The target was universal stress protein, or possibly one domain of it, and the binder was a small protein of 88 residues.

Target sequence: MYQKIVVPIDNSDTAAAAFDHALALAQLAKSELILLHVSDISRATIASSVMPGLDLPSYDEQRDRVEGEIQAMLDRLSLQAQNQGIACSNRLIEQRGGNAADALLKAAALVHADLIVMGTHGYSGFMHLIFGSMAESLLHRTTIPVLLVRLNEDDDE

Starting binder sequence: MIKIKVKNKDGDIYEVSSDAKDKDGNPLIVSPSLSDDNKSVDVTVYDSGSKKEVLRFTLPDLPDNLVVAIFFRDGNGDPVTVEIKKKS

Backbone model:
């Protein structure tokens, strides 16, 4: 059974579902969870995401706000896991450009993770998984198993 | 492709599927076993020719709205995906 599970976190519904599933798995396996977020917070990225033509806060102020919101989310989820008796830590990984999947895999290796549990939006049968760019890149490069979680779009009655 | 239905002690039906094949082109063998807690299914996947274990994993209880897929690389580096979902 898996002992250390890395869970990439963002504010998506699939990431929330992946966290819930990883938590259930950790209860069965008595695993530790490590919640990660890879943030590409460069000056260029922040500038492009703010409305043009406005007087903008400094780069440091904008970065601090975005990272603060992400860190609060990570802390809340870690506390949720800890309240259920699951060892859980988190880390926000700040990078300036580069491949987010590589950053994630490097962090997973440093903590000796033996499973990654992550959400995905794109999937239409097991033969041809349709991924976001990070999930596709991660599966191409990973040396450990990855458990992909997606929401099933069953017919509504 | 292989599709196998597995029922746990509570009567929940899991559908386990894979297109992965062993080195001789035969479908993989899926062998479920029930955990003592009635809420999980241990799944072992074997190469049908060599009968060597390829993967072992546990399925926790799944909500009806999730599909879970395990991706890994076998001993030859070939990609394998096994998909699991709960059927009502």
């Amino acid at each position: 059974m898996y002992q250390k599970i890395v869970v990439p976190i963002d504010n998506s519904d699939t990431a929330a579902a992946a966290f819930d599933h990883a938590l259930a798995l950790a209860q069965l396996a008595k695993s530790e969870l490590i919640l990660l977020h890879v943030s590409d917070i460069s000056r260029a990225t922040i500038a492009s995401s703010v409305m043009p033509g406005l007087d903008l806060p400094s780069y440091d102020e904008q970065r601090d706000r975005v990272e603060g919101e992400i860190q609060a989310m990570l802390d809340r989820l870690s506390l949720q896991a800890q309240n259920q008796g699951i060892a859980c830590s988190n880390r926000l990984i700040e990078q300036r450009g580069g491949n987010a999947a590589d950053a994630l895999l490097k962090a997973a290796a440093l903590v000796h993770a033996d499973l990654i549990v992550m959400g995905t939006h794109g999937y239409s049968g097991f033969m041809h998984l349709i991924f976001g760019s990070m999930a596709e890149s991660l599966l191409h490069r990973t040396t450990i198993p990855v458990l992909l979680v997606r929401l099933n779009e069953d017919d509504d009655e | 492709m292989i599709k196998i239905k597995v029922k746990n002690k509570d009567g929940d039906i899991y559908e386990v599927s894979s297109d992965a094949k062993d080195k001789d082109g035969n479908p993989l063998i899926v062998s479920p076993s029930l955990s003592d807690d009635n809420k999980s299914v241990d799944v072992t996947v074997y190469d049908s020719g060599s009968k060597k274990e390829v993967l072992r994993f546990t399925l926790p209880d799944l909500p009806d709205n999730l599909v879970v897929a395990i991706f890994f690389r076998d001993g030859n580096g070939d990609p394998v995906t096994v998909e699991i979902k709960k059927k009502s």

Everything said here about structure and binding came from computer predictions; none of it was measured at the bench.

Round one combined two mutations in the binder, asparagine 65 to tyrosine and valine 67 to tyrosine. The predicted affinity fell by a large margin, and the starting design stayed the current lead. Asn65 sat in a loop, where its backbone paired with the backbone of target Asn152, and Tyr65 kept that pairing. Val67, on the sixth strand, had paired with the backbone of target Arg150 and packed against Arg150 and Asn152. Tyr67 kept the backbone pairing but leaned on target Tyr123 and Arg150 instead. Binder Val68 lost its packing on target His21, and binder Glu83 lost its salt bridge with Arg150. The bulk of two tyrosines may have disturbed these neighbors, though the round could not say which one mattered more.

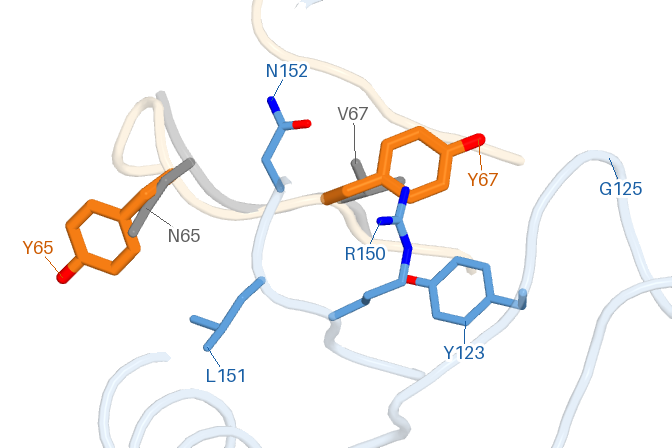
Asparagine 65 to tyrosine and valine 67 to tyrosine, old side chains in gray and new ones in orange, with target residues including Tyr123, Arg150 and Asn152 in blue. Dashes in these pictures mark polar contacts in a single prediction; only those that persist from model to model count as bonds in the text.

Round two carried four mutations: leucine 34 to isoleucine, threonine 58 to leucine, leucine 66 to isoleucine and valine 67 to glutamate. The resulting binder was predicted to grip the target more firmly than the starting design, and it became the current lead. Residue 34 had no steady target contact before or after. On the fifth strand, Thr58 had only skimmed target Met1, Leu25 and Leu28, while Leu58 packed on Met1. On the sixth, Ile66 kept the packing on target Val149 and added Leu151. Glu67 held the backbone pairing with Arg150, packed on Asn152 and formed a salt bridge with Arg150, even as Glu83 lost its own. Val68 again lost His21. A negative charge facing the positive Arg150 plausibly helped, but the four changes were never separated.

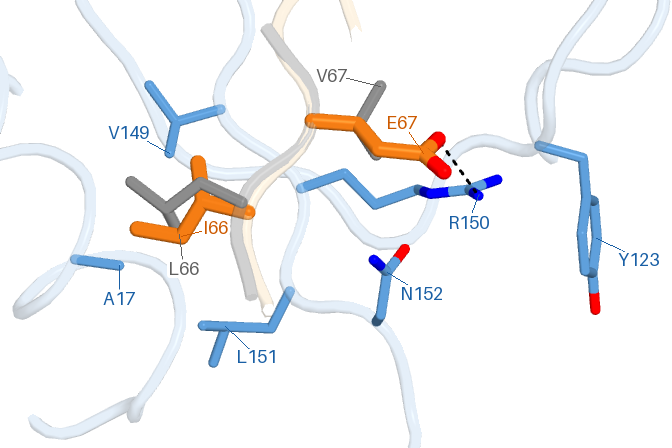
Leucine 66 to isoleucine and valine 67 to glutamate, shown with target residues including Val149, Arg150, Leu151 and Asn152.

Round three paired aspartate 19 to glutamate with phenylalanine 71 to tyrosine. The verdict was a predicted destabilization of binding, plain rather than severe, and the current lead was kept. Asp19, in a loop, packed on target Phe126, and so did Glu19. Phe71, on the sixth strand, packed on target Leu139 and Thr142 and paired through its backbone with Val146. Tyr71 kept all of this, and its side chain added a hydrogen bond to the backbone of Leu139. On contacts alone the variant looked no poorer, so they did not explain the loss.

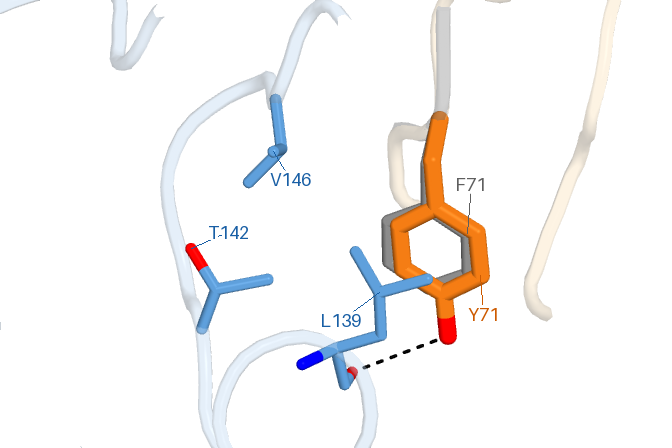
Phenylalanine 71 to tyrosine, with target Leu139, Thr142 and Val146.

Round four joined serine 18 to isoleucine and asparagine 65 to aspartate. With the current lead as reference, predicted affinity decreased sharply, and neither mutation was carried forward. Ser18, on the second strand, had only brushed target Phe126. Asn65 still held its backbone pairing with Asn152. The model found no dependable placement for the variant, so its contacts could not be read. Aspartate is close to asparagine in size but carries a negative charge, which may have been unwelcome there; the greasier residue 18 could equally have contributed.

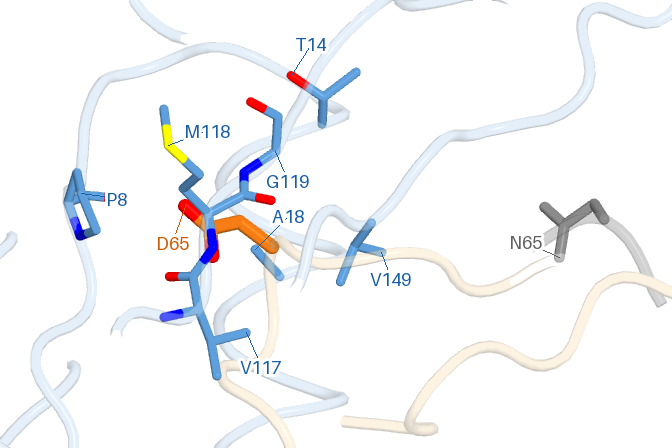
Asparagine 65 to aspartate, laid onto the earlier design's pose, with nearby target residues including Val117, Met118 and Val149.

Round five brought four mutations together: aspartate 19 to valine, proline 60 to serine, phenylalanine 72 to arginine and threonine 81 to methionine. This variant was predicted to lose a great deal of affinity, and the current lead stood. Pro60, on the fifth strand, had packed on target His21, Ala24, Leu25 and Leu28, a largely greasy patch. Phe72, on the sixth, had packed on target Pro145, and Asp19 on Phe126, while Thr81 had no steady contact. No reliable bound arrangement emerged for the variant. Polar serine and charged arginine probably suited these nonpolar surroundings less well, but the round did not isolate either.

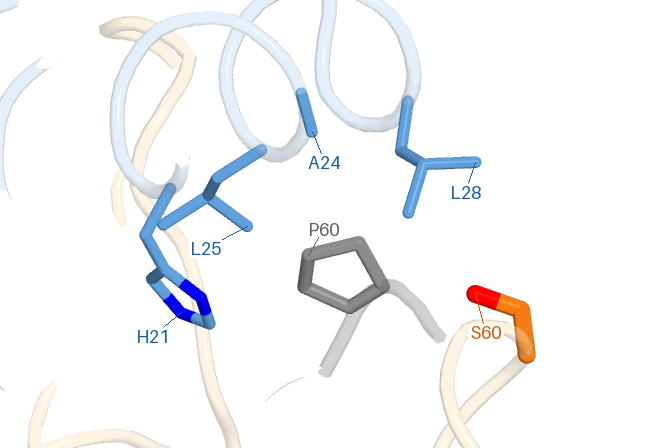
Proline 60 to serine, laid onto the earlier design's pose, with target His21, Ala24, Leu25 and Leu28.

Round six set phenylalanine 57 to lysine beside glutamate 83 to proline. The variant was expected to bind the target much less tightly than the current lead, which remained in place. Phe57, on the fifth strand, packed on target Tyr2, and Lys57 still did. Glu83, on the seventh, had packed on target Phe126, but Pro83 made no steady contact. Elsewhere Leu58 let go of Met1, and Ile66 let go of Val149 and Leu151. New packing appeared from Leu59 to Leu147, Val68 to His21 and Phe71 to Val146, evidently without compensating. Trading an aromatic ring for a charged chain beside Tyr2 may have hurt, as may the loss at residue 83.

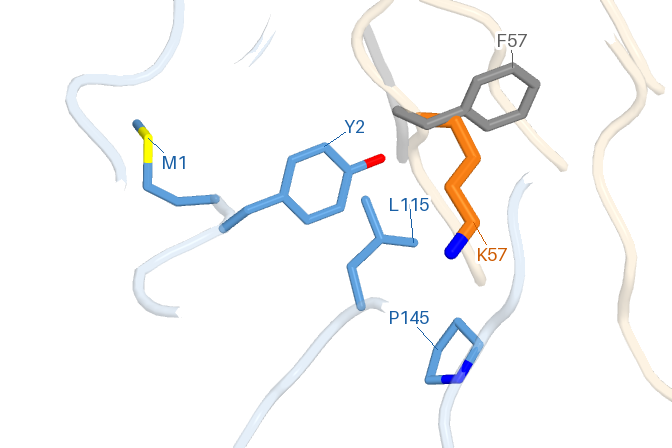
Phenylalanine 57 to lysine, with target residues including Met1, Tyr2 and Pro145.

Round seven tested arginine 56 to lysine, asparagine 65 to phenylalanine, phenylalanine 72 to serine and arginine 73 to glutamine. Predicted affinity showed a large loss, so all four were set aside. Arg56, on the fifth strand, had packed on target Met1. Asn65 had its backbone link to Asn152, Phe72 its packing on Pro145, and the side chain of Arg73 a hydrogen bond to the backbone of Leu139. The variant gave no trustworthy pose in which to look for these contacts. Serine offered far less surface than phenylalanine against Pro145, a likely cost, though not one this round could single out.

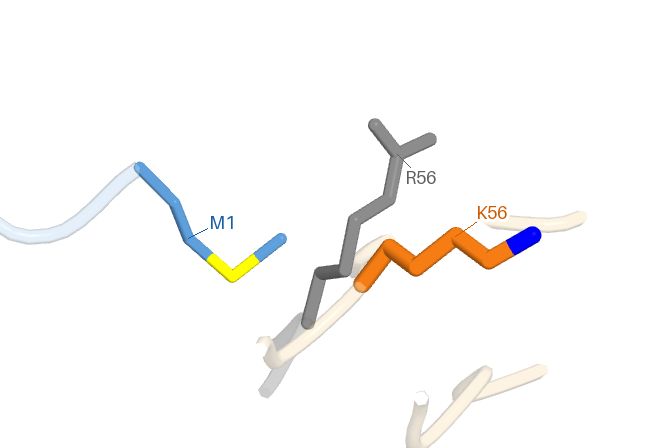
Arginine 56 to lysine, laid onto the earlier design's pose, with target Met1.

Round eight put in leucine 58 to phenylalanine, asparagine 65 to lysine, glutamate 67 to proline and phenylalanine 72 to isoleucine. The computed result was a binder that gripped the target far less firmly than the current lead, and it was not adopted. In that lead, Leu58 packed on Met1, Asn65 paired with Asn152 and Phe72 packed on Pro145. Glu67 combined its backbone pairing and salt bridge with Arg150 and its packing on Asn152. The variant's own placement was too uncertain to interpret. Proline at 67 removed the negative charge opposite Arg150, a plausible part of the damage, with three other changes alongside it.

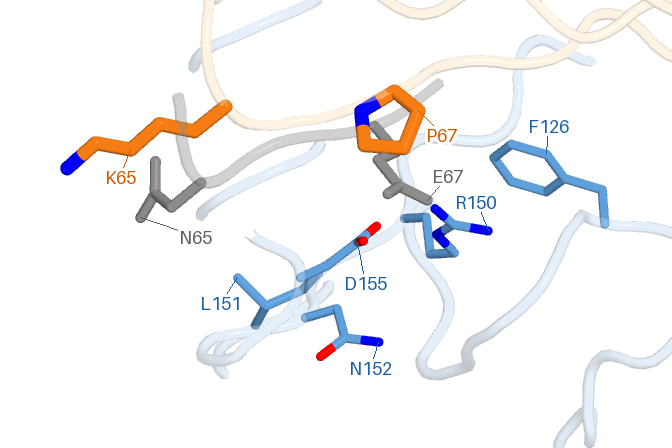
Asparagine 65 to lysine and glutamate 67 to proline, with target residues including Arg150, Leu151 and Asn152.

Round nine changed alanine 69 to tyrosine and phenylalanine 72 to tryptophan. The pair was predicted to be destabilizing for binding, by a plain margin, and the lead did not change. Ala69, on the sixth strand, paired through its backbone with target Leu148. Tyr69 kept that pairing and packed on Leu129, Leu148 and Arg150, while Trp72 still packed on Pro145. Two neighbors slipped, however: Val68 lost Val149, and Ile70 lost Pro145. The larger side chains may have crowded the strand, making the new contacts a poor exchange.

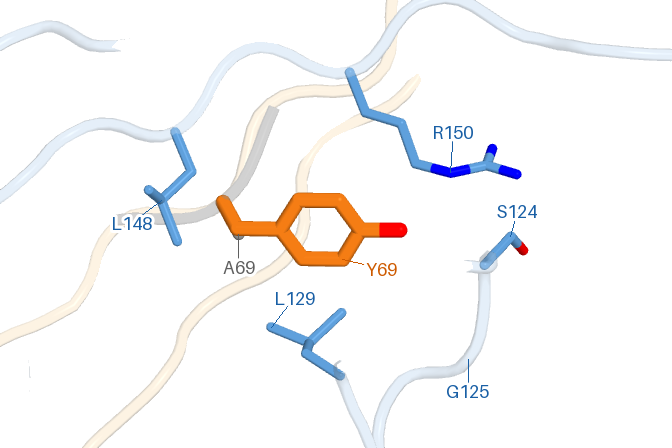
Alanine 69 to tyrosine, with target residues including Leu129, Leu148 and Arg150.

Round ten mutated serine 40 to histidine, leucine 55 to valine, glutamate 67 to aspartate and alanine 69 to glutamate. Relative to the current lead, affinity was predicted to drop steeply, and the lead was retained. His40 packed on target Leu28, which Ser40 had merely grazed. Residue 55 had a marginal contact either way, with Pro145 before and Tyr2 after. Asp67 preserved the backbone pairing and salt bridge with Arg150 and gained a hydrogen bond to Asn152, and Glu69 kept its backbone pairing with Leu148. The whole binder shifted in its pose, and Val68 and Ile70 again lost Val149 and Pro145. Since the charge pairing at 67 survived, its loss could not be the reason; the larger, charged residue 69 was one suspect among four.

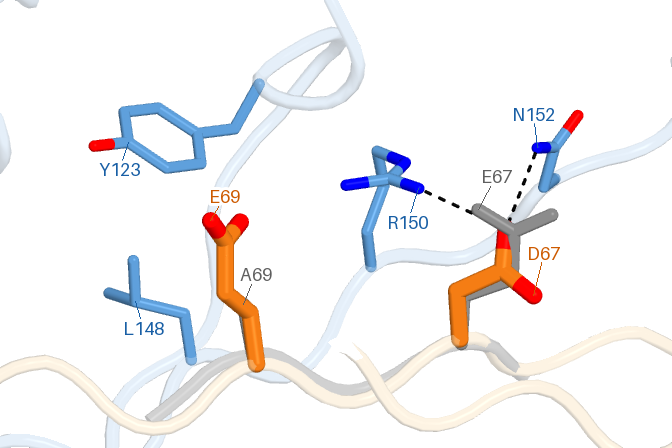
Glutamate 67 to aspartate and alanine 69 to glutamate, with target Tyr123, Leu148, Arg150 and Asn152.

Round eleven combined aspartate 19 to tyrosine with alanine 69 to tyrosine. The variant was modelled as losing affinity, a plain loss, and was not carried forward. Tyr19 packed on target Phe126 just as Asp19 had. Tyr69 kept the backbone pairing with Leu148 and packed on Arg150, and Arg73 gained a hydrogen bond to the backbone of His140. Val68 and Ile70 lost the same two partners as in the previous rounds with a larger residue 69. That recurrence fitted the idea that bulk at 69 disturbed its neighbors, without clearing residue 19 of blame.

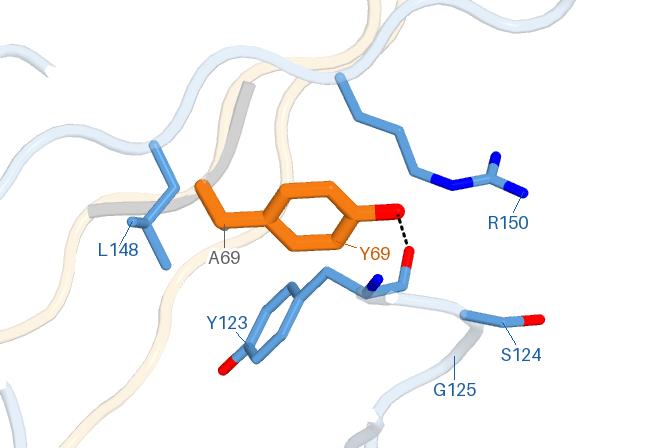
Alanine 69 to tyrosine, with target residues including Tyr123, Leu148 and Arg150.

Round twelve introduced arginine 56 to serine and leucine 62 to phenylalanine. This variant was expected to bind more tightly than the current lead, and it took over that role. Ser56 gave up the packing of Arg56 on Met1 and had no steady contact. In a loop, Phe62 packed on target His21, which Leu62 had scarcely met. Arg73 gained a hydrogen bond to the backbone of His140, while Ile66 lost Leu151 and Val68 lost Val149. The larger aromatic ring against His21 was a reasonable source of the gain, though the pair was not split.

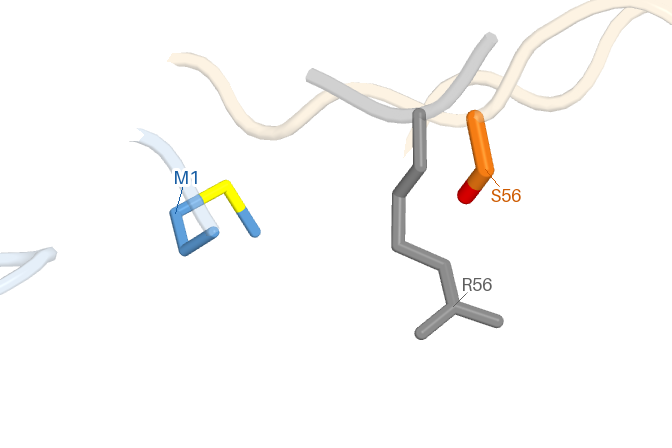
Arginine 56 to serine, with target Met1.

Round thirteen, working from that new lead, changed phenylalanine 57 to tyrosine and isoleucine 70 to tyrosine. Predicted affinity took a large loss, and both mutations were dropped. Phe57 had packed on target Tyr2, and Ile70, on the sixth strand, on target Pro145. No convincing pose was found for the variant. Tyrosine at 70 was bulkier and more polar than isoleucine, which may have fitted poorly beside Pro145, but Tyr57 could not be ruled out.

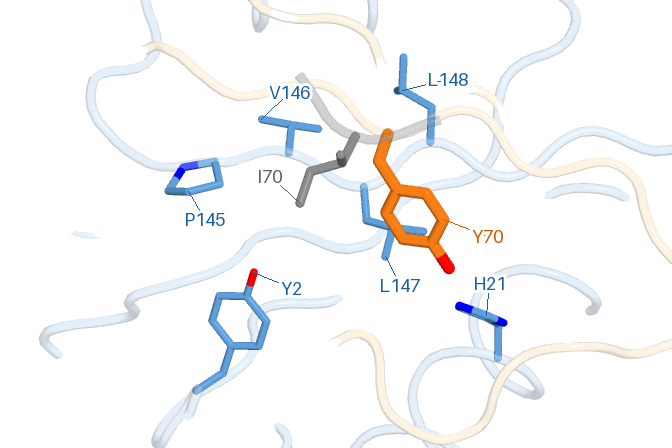
Isoleucine 70 to tyrosine, laid onto the earlier design's pose, with target residues including Pro145, Val146 and Leu147.

Round fourteen coupled leucine 58 to phenylalanine with arginine 73 to alanine. The product was predicted to hold the target much less firmly than the current lead, which was kept. Leu58 had packed on target Met1 and Leu28, and the side chain of Arg73 had hydrogen-bonded to the backbone of Leu139 and His140. The variant's position on the target remained unresolved. Alanine could not supply Arg73's side-chain hydrogen bonds, a probable cost shared in unknown measure with the change at 58.

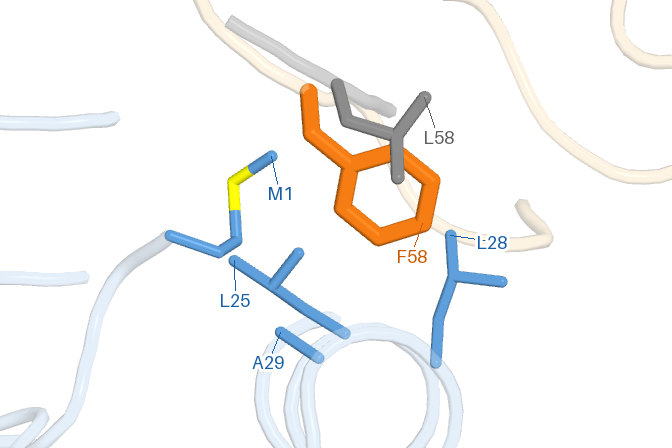
Leucine 58 to phenylalanine, laid onto the earlier design's pose, with target Met1, Leu25, Leu28 and Ala29.

Round fifteen exchanged leucine 59 for glutamate and valine 68 for asparagine. The computed verdict was strongly destabilizing for binding, and the lead stayed put. Leu59, on the fifth strand, had lain near target His21, Leu28 and Leu147 with only light contact, and Val68 had packed on Leu147. The model could not place the variant with confidence. Both mutations set polar or charged groups near greasy leucines, a likely mismatch.

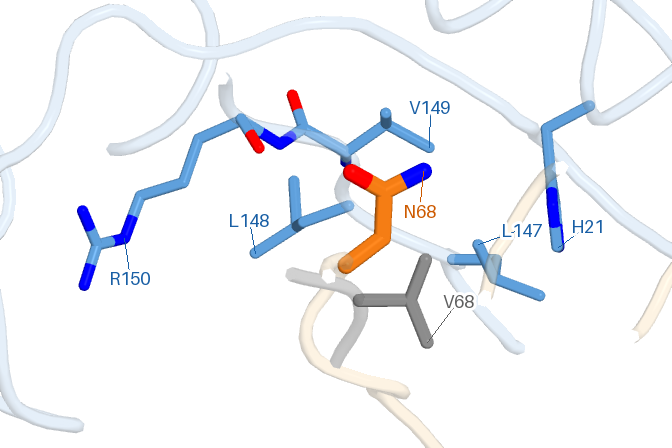
Valine 68 to asparagine, laid onto the earlier design's pose, with target residues including His21, Leu147 and Val149.

Round sixteen made two mutations, alanine 20 to serine and aspartate 78 to asparagine. With the current lead as reference, predicted affinity increased, and the variant became the new lead. Residue 20 lay in a loop and residue 78 on the seventh strand, and neither had a steady target contact before or after. The contacts therefore did not explain the gain.

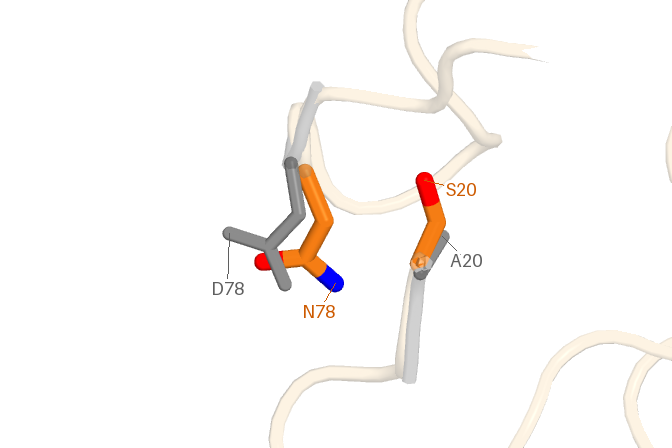
Alanine 20 to serine and aspartate 78 to asparagine, with no target residue close enough to be drawn.

That last variant was the best design overall, with a predicted affinity far above that of the starting binder.

Final binder sequence: MIKIKVKNKDGDIYEVSSDSKDKDGNPLIVSPSISDDNKSVDVTVYDSGSKKEVLSFLLPDFPDNIEVAIFFRDGNGNPVTVEIKKKS

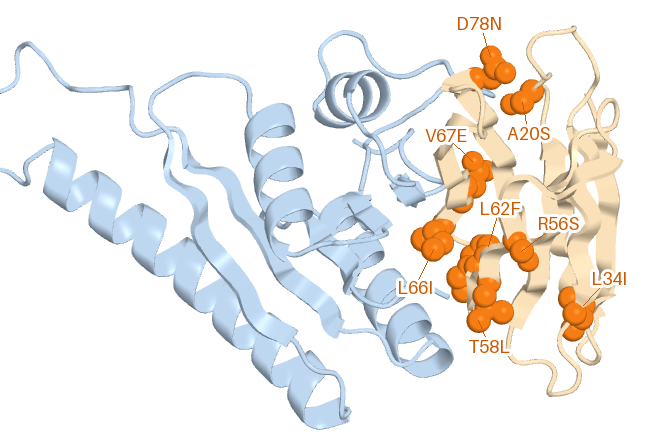
The whole final complex, target in pale blue and binder in pale orange, with side chains that differ from the start as orange spheres.

What the predictions favored was a sixth strand, residues 66 to 73, laid along target residues 146 to 150 and backed by a greasy patch from the fifth strand. Backbone pairing at 65, 67, 69 and 71 ran through the interface, but keeping it was not enough. Asn65 was best left alone: tyrosine, aspartate, phenylalanine and lysine all appeared in rounds with large losses, always in company. At 67 an acid facing Arg150 looked right, with glutamate the safest choice; aspartate kept the salt bridge but came in a losing group. Residue 69 seemed to need a small side chain, since tyrosine twice and glutamate once accompanied losses.

Nonpolar side chains suited Leu58, Pro60, Ile66, Val68, Ile70 and Phe72, which met Met1, His21, Leu28, Pro145, Leu147 and Val149 among them. Polar or charged replacements at 60, 68 and 72 came with large losses, and so did phenylalanine at 58. Phe57 and Phe71 were better kept than altered, and Phe62 was favored against His21. Arg73 was worth keeping for its side-chain hydrogen bond to the target backbone, and Glu83 for its place beside Phe126. Arg56 proved dispensable in company with Phe62. Because every round changed more than one residue, these remained leanings rather than isolated effects, and the gain with residues 20 and 78 was a reminder that positions away from the contacts could matter too.